The target was a RES domain-containing protein from Gammaproteobacteria. Its binding site spanned helices, strands and loops, mixing hydrophobic and aromatic side chains with charged ones.

Target sequence: MIGYRIVKTKFLDSAWSGYGAQQYGGRWNHKGKAMIYLATSVSLAMLECLVHFDEAALLQHYTLLSIEVADTDIITLAPNALPANWQQFTAPQETMDIGSEWLDSATSVGLLVPSAVVPMESNLLINPQHADFAAYLASAQAIPHLFDARLK

The starting design was a helical minibinder of 82 residues: SRRREREERMERQRRFYIELARRNGVPLTPQLLQAIELIVELRARVREAGKSVAEFLDALMLVMHGMDPKGQREFAEEFIRR

In silico complex, binder last:
């Protein structure tokens, strides 16, 4: 399975660390837990970072990152394990608990969860501290991606 | 008036994000519209505190992946205090 994320080219050095999630928490992790959030399609990746563009930043270079993880190293969150409030705008404790427990268990490199933004699509969560993760970084690709800066 | 200018800026920024979504084939879901309202609000707070919005968005982009609305508000408050 291929996961995607978009980053500014100048920040490539930290792109695979899970630092932002570790510092501030995320929907699927508590503060203090490193996690990488990927989209399962390029269009989902663009949507999830879209609201962080400044009008002037459309002239800046962005890089599309991809990484391939073997399906045998990915667990899919069972639909019956999904909390009723999982899509709440402010992330609920229950989804943070699920992702943090998965990190601590070290059972897989990846966890597949529904996207809170587009529920019919998925995010691929990565445990950057899993023993097998570093081997997958060899498959990581960086592709320059420029948004169309012309607006009417 | 200052209130009118603020409201006009926020409305231009909403239109910017909506048009950006349309140009990139992104559906205008309720979740996306809520995310747009949040970032437009946070940009206004950063600007009103006398901080650079461009620097704020760069710093947020670096740390954003997986950050929910609560985390975004916390990050903005920390950025303003710097």
């Amino acid at each position: 399975m291929i996961g995607y994320r978009i980053v500014k080219t100048k920040f490539l050095d930290s792109a695979w660390s899970g630092y932002g999630a570790q510092q501030y928490g995320g929907r699927w992790n508590h503060k203090g837990k490193a996690m990488i959030y990927l989209a399962t399609s390029v269009s989902l990746a663009m949507l999830e970072c879209l609201v962080h563009f400044d009008e002037a930043a459309l002239l800046q270079h962005y890089t599309l990152l991809s990484i391939e993880v073997a399906d045998t190293d990915i667990i899919t969150l069972a639909p019956n394990a999904l909390p009723a409030n999982w899509q709440q705008f402010t992330a609920p404790q229950e989804t943070m608990d699920i992702g943090s427990e998965w990190l601590d268990s070290a059972t897989s490199v990846g966890l597949l969860v529904p996207s809170a933004v587009v529920p019919m699509e998925s995010n691929l969560l990565i445990n950057p501290q899993h023993a097998d993760f570093a081997a997958y970084l060899a498959s990581a690709q960086a592709i320059p991606h420029l948004f169309d800066a012309r607006l009417k | 008036s200052r209130r009118r200018e603020r409201e006009e800026r926020m409305e231009r920024q909403r239109r910017f994000y909506i048009e950006l979504a349309r140009r990139n084939g992104v559906p205008l879901t309720p979740q996306l519209l809520q995310a747009i309202e949040l970032i437009v609000e946070l940009r206004a707070r950063v600007r009103e505190a006398g901080k650079s919005v461009a620097e704020f968005l760069d710093a947020l982009m670096l740390v954003m992946h997986g950050m929910d609305p609560k985390g975004q508000r916390e990050f903005a408050e920390e950025f303003i205090r710097r």

All structures and binding effects described here were computed, and would need experiments to confirm them.

## Round 1: R22E

The predicted verdict on R22E was essentially unchanged binding, so the starting design remained the current lead. Neither side chain at this helix 1 position kept a steady contact with the target, which probably explained why reversing the charge mattered so little.

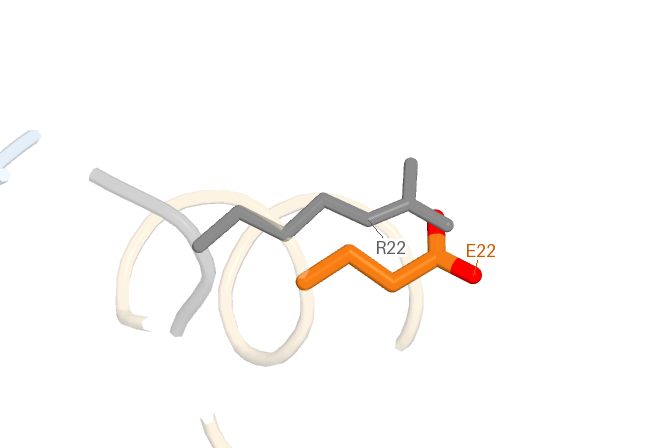
R22E is shown with the old side chain gray and the new one orange; target residues, blue in other close-ups, were too distant to draw. The close-ups each come from a single predicted structure, whose polar contacts are dashed; a bond that most other predictions lack is treated as absent in the text.

## Round 2: Q13D+D68N

Per the model, binding after Q13D+D68N moved upward, and this variant became the current lead. In the loop after helix 3, D68 had hydrogen-bonded to the backbone of target A91, whereas N68 bonded to that of target G25. An amide can donate hydrogen bonds, which may have suited this backbone-lined spot. Binder M64 also gained packing on target Y24, although some contacts elsewhere disappeared. In helix 1, Q13D gave up a glancing contact with target E55. Neither replacement was tested alone.

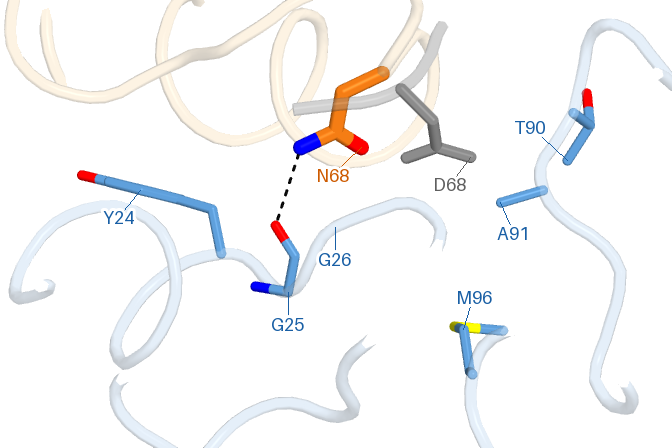
D68N is shown with target Y24, G25, G26 and A91.

## Round 3: H65Y

The H65Y variant was predicted to bind about as well as the current lead and was not kept. The loop histidine had rested against target Y37 and hydrogen-bonded to target E48. Tyrosine lost that bond but packed against both target R5 and Y37, plausibly an even trade.

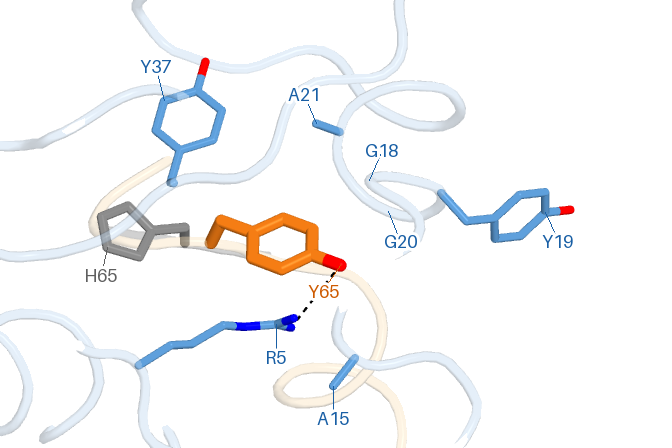
H65Y is shown with target R5, Y19 and Y37.

## Round 4: E74L

Predicted binding with E74L worsened sharply, and the replacement was dropped. In helix 4, E74 had formed a salt bridge with target K31. The leucine variant could not be placed reliably on the target, so its contacts were unknown. A hydrophobic side chain may have been poorly suited to this polar spot.

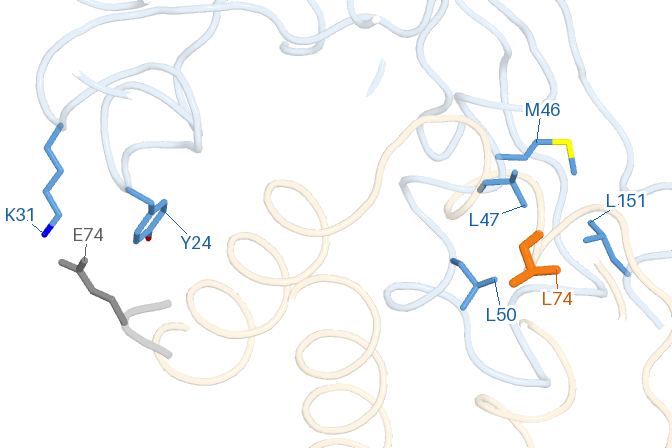
E74L is overlaid on the earlier design's pose, with target Y24 and K31.

## Round 5: L57A+L62Y+E78L

The computed verdict on L57A+L62Y+E78L was greatly reduced binding, and the current lead stood. In helix 3, L57 had lain against target D54, and L62 against target F11. In helix 4, E78 had packed against and hydrogen-bonded to target Y24. Leucine could not supply that bond, but with three changes and no dependable pose, the cause remained open.

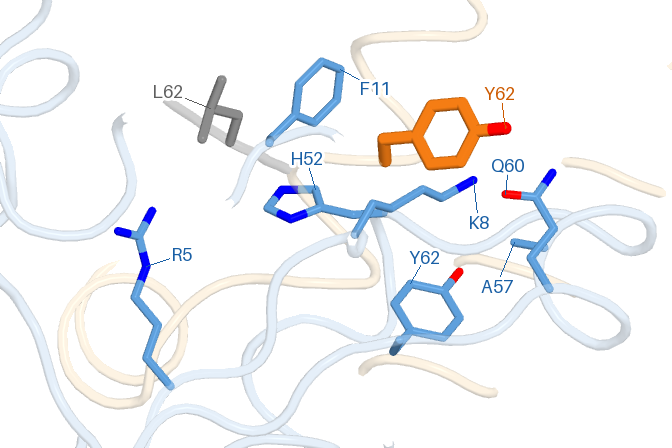
L62Y is overlaid on the earlier design's pose, with target K8, F11 and Y62.

## Round 6: E74Y

Per the model, binding after E74Y moved steeply downward, so glutamate stayed. Like leucine, tyrosine removed the charge facing target K31 and left the binder's placement uncertain. Together, the two results suggested that bulky, uncharged side chains fitted poorly here, even with a hydroxyl group.

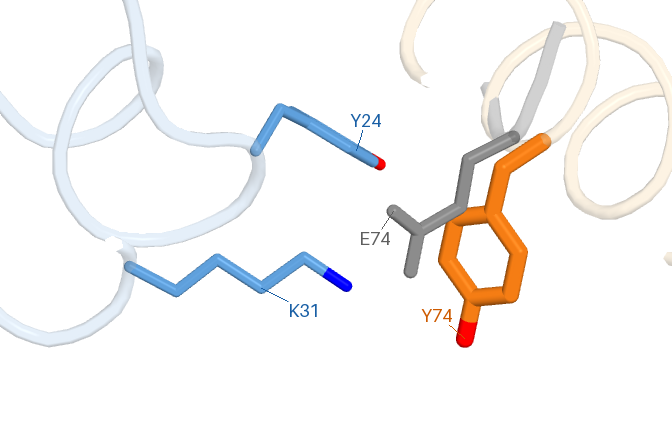
E74Y is overlaid on the earlier design's pose, beside target Y24 and K31.

## Round 7: R23E+V26Y+M61Q

The R23E+V26Y+M61Q variant was a stronger predicted binder and became the current lead. In the loop after helix 1, V26 had reached only target L47. The larger tyrosine covered target S43, M46, L47 and L50 and hydrogen-bonded to the S43 backbone.

In helix 3, M61 had packed among target I6, C49, H52 and Y62. Glutamine instead made hydrogen bonds to target K8, Y62 and the H52 backbone. In helix 1, R23E removed a positive charge beside target K152, which the glutamate only grazed. Fuller hydrophobic coverage, new polar bonds and less repulsion could each have contributed.

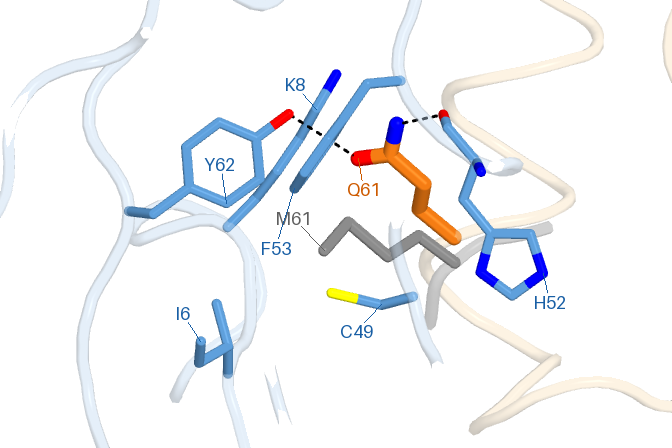
M61Q is shown with target I6, K8, H52 and Y62.

## Round 8: A21Y+E78M

Modelled binding with A21Y+E78M worsened greatly, and neither replacement was kept. A21 in helix 1 had just brushed target L50, so tyrosine may have lacked room. Methionine could not reproduce the hydrogen bond from binder E78 to target Y24. No trustworthy pose emerged to distinguish these explanations.

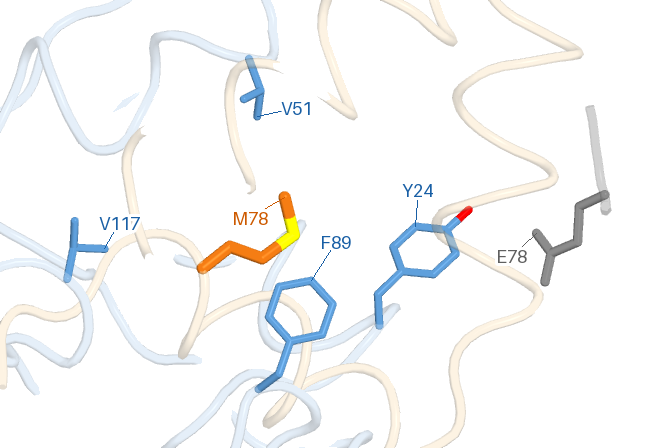
E78M is overlaid on the earlier design's pose, with target Y24, V51, F89 and V117.

## Round 9: I39M

The predicted verdict on I39M was much weaker binding, so isoleucine remained. In helix 2, I39 had sat against target V51, whereas the methionine variant had no reliable placement. Both side chains were hydrophobic, which suggested that the branched, less flexible shape of isoleucine mattered.

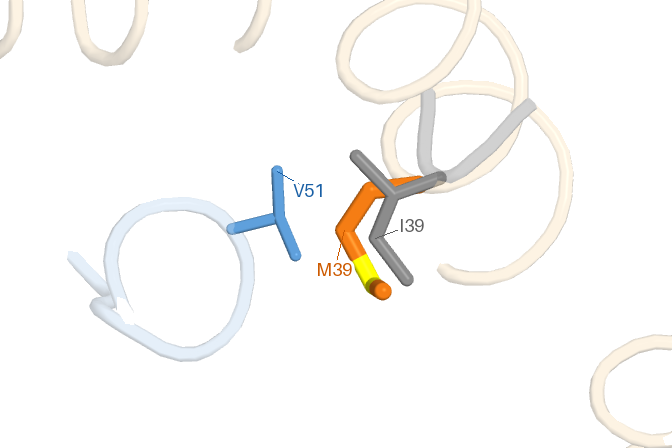
I39M is shown with target V51.

## Round 10: Y17L

Per the model, binding after Y17L moved downward, and the replacement was discarded. Y17 in helix 1 had packed against target L50, V51 and F53 while hydrogen-bonding to the backbones of the latter two. Leucine retained only the L50 contact. Binder R43 took over those backbone bonds but lost its salt bridge to target E55, apparently an incomplete substitute for tyrosine's ring and hydroxyl.

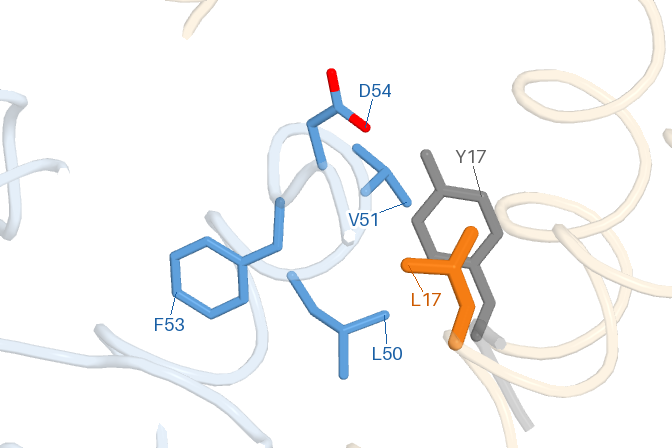
Y17L is shown with target L50, V51, F53 and D54.

## Round 11: Q31N

The Q31N variant was predicted to bind more strongly than the current lead and replaced it. In helix 2, glutamine had only skimmed target Q87, F89, A116 and V117. Asparagine hydrogen-bonded to the backbones of target Q87 and A116 and packed against F89, while binder T29 gained a bond to the backbone of target V117. The shorter side chain seemingly held its amide at a better distance.

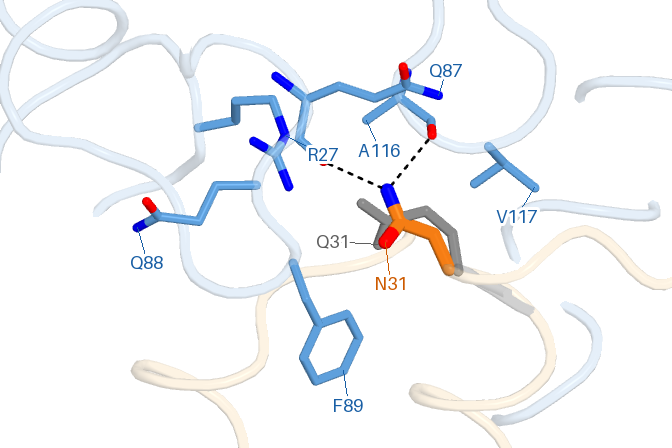
Q31N is shown with target Q87, F89, A116 and V117.

## Round 12: A35S+L62K+E74R

Computed binding with A35S+L62K+E74R worsened severely, and the current lead stood. A35 in helix 2 had touched target F89, L62 had touched target F11, and E74 had engaged target Y24 and K31. The variant made two hydrophobic contacts more polar and reversed a charge. It yielded no credible pose, and this round alone could not apportion the loss.

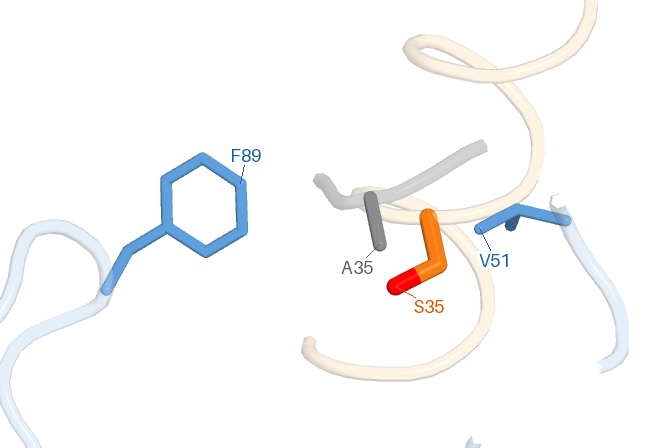
A35S is overlaid on the earlier design's pose, with target V51 and F89.

## Round 13: L62K

The predicted verdict on L62K alone was greatly reduced binding, so leucine stayed. Lysine still lay against target F11, but the binder shifted. Binder Q61 lost its packing on target H52, Q72 lost its hydrogen bond to the same histidine, and binder M64 left target Y24. The cost may have come from this wider rearrangement.

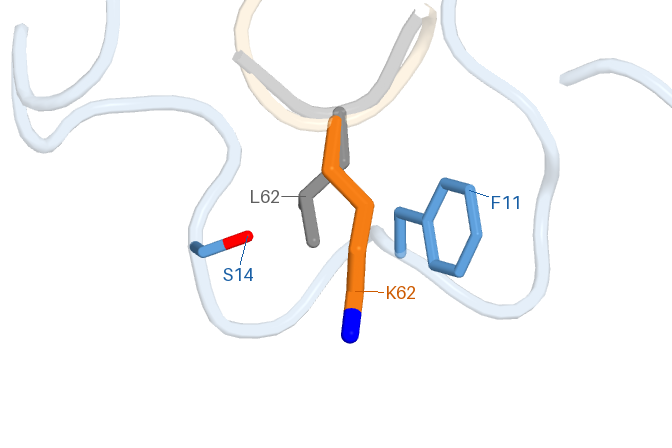
L62K is shown with target F11 and S14.

## Round 14: L62K+P69A

Per the model, binding after L62K+P69A moved neither clearly up nor down, and the pair was not adopted. K62 still met target F11, and A69 in helix 4 met target F89 as proline had. Binder Q61 gained hydrogen bonds to target K8 and the H52 backbone, while other contacts were lost. Removing the rigid proline may have let the binder accommodate lysine, though the contacts did not establish how.

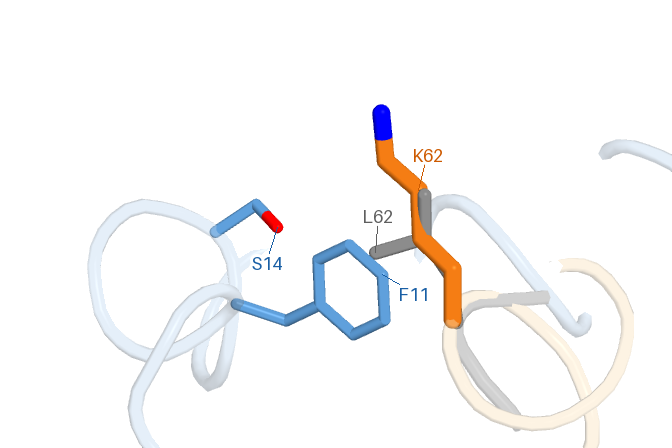
L62K, made here alongside P69A, is shown with target F11 and S14.

## Round 15: A35S+E74R

The A35S+E74R variant was about level with the current lead in predicted binding and was not kept. Serine made only faint contact with target F89, where alanine had packed. Arginine maintained packing on target Y24 but replaced the salt bridge to target K31 with a like-charge encounter. That bridge therefore seemed dispensable when a long, charged side chain remained. The result also pointed to L62K as the main liability in round 12.

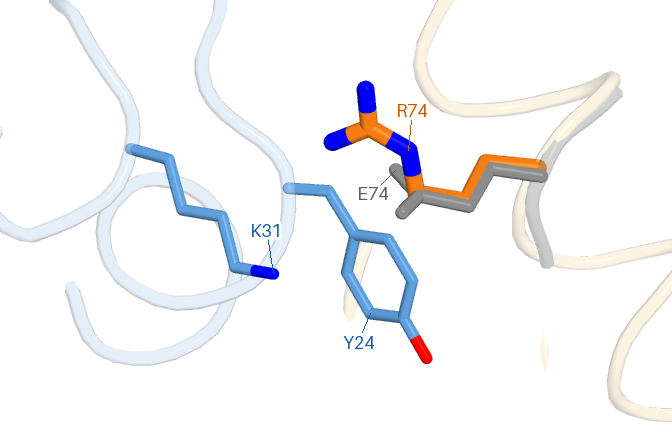
E74R is shown with target Y24 and K31.

## Round 16: Q34F+D58L

Predicted binding with Q34F+D58L worsened sharply, and both were dropped. In helix 2, phenylalanine lay against target F89 as glutamine had. In helix 3, D58 had formed salt bridges with target K8 and K10, whereas leucine merely packed against target K8 and Y62. Hydrogen bonds from binder H65 to target R5 and binder Q72 to target H52 also vanished. The lost charge pairing was a plausible cause, but D58L was never isolated.

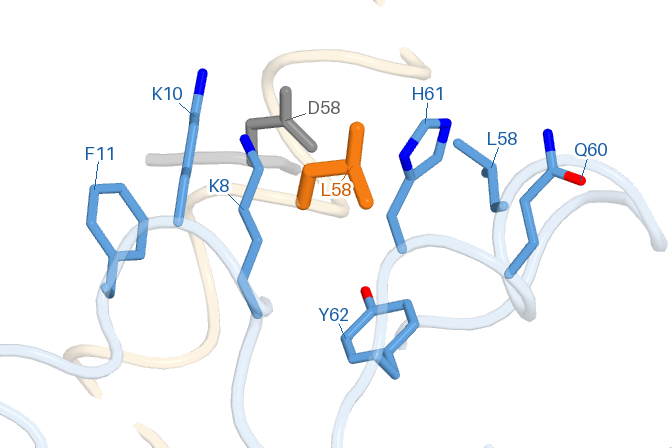
D58L is shown with target K8, K10, F11 and Y62.

## The resulting design

The best design came from round 11 and carried Q13D+R23E+V26Y+Q31N+M61Q+D68N. It was predicted to bind far better than the starting design, with a confidently modelled interface.

Final sequence: SRRREREERMERDRRFYIELARENGYPLTPNLLQAIELIVELRARVREAGKSVAEFLDALQLVMHGMNPKGQREFAEEFIRR

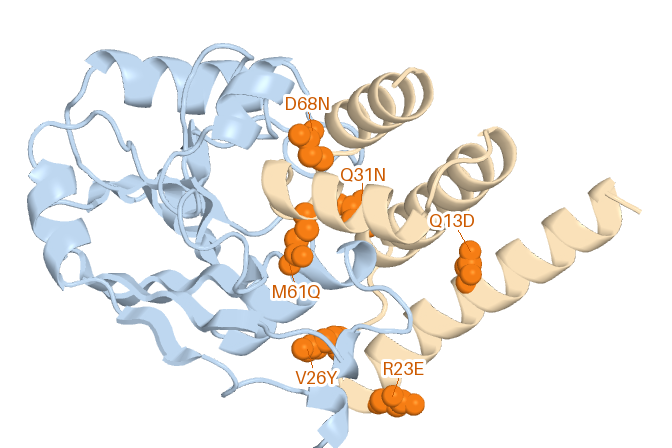
The final complex is shown with the target pale blue, the binder pale orange and the side chains changed from the start as orange spheres.

## What the target wanted

Around target M46 to F53, the predictions favored closely fitted hydrophobic packing supported by backbone hydrogen bonds: tyrosine at binder position 17, isoleucine at 39 and, as part of a group, tyrosine at 26. They favored a short amide at binder position 31 for the backbones of target Q87 and A116. Amides at binder positions 61 and 68 also accompanied gains, though only in combined replacements.

Elsewhere, the predictions favored leucine at binder position 62 against target F11, and a long, charged side chain at 74 beside target Y24 and K31. Evidence from combined replacements supported keeping binder D58 near target K8 and K10, and binder E78 on target Y24. The binder changes to avoid were leucine at 17, methionine at 39, leucine or tyrosine at 74, and lysine at 62 while proline remained at 69.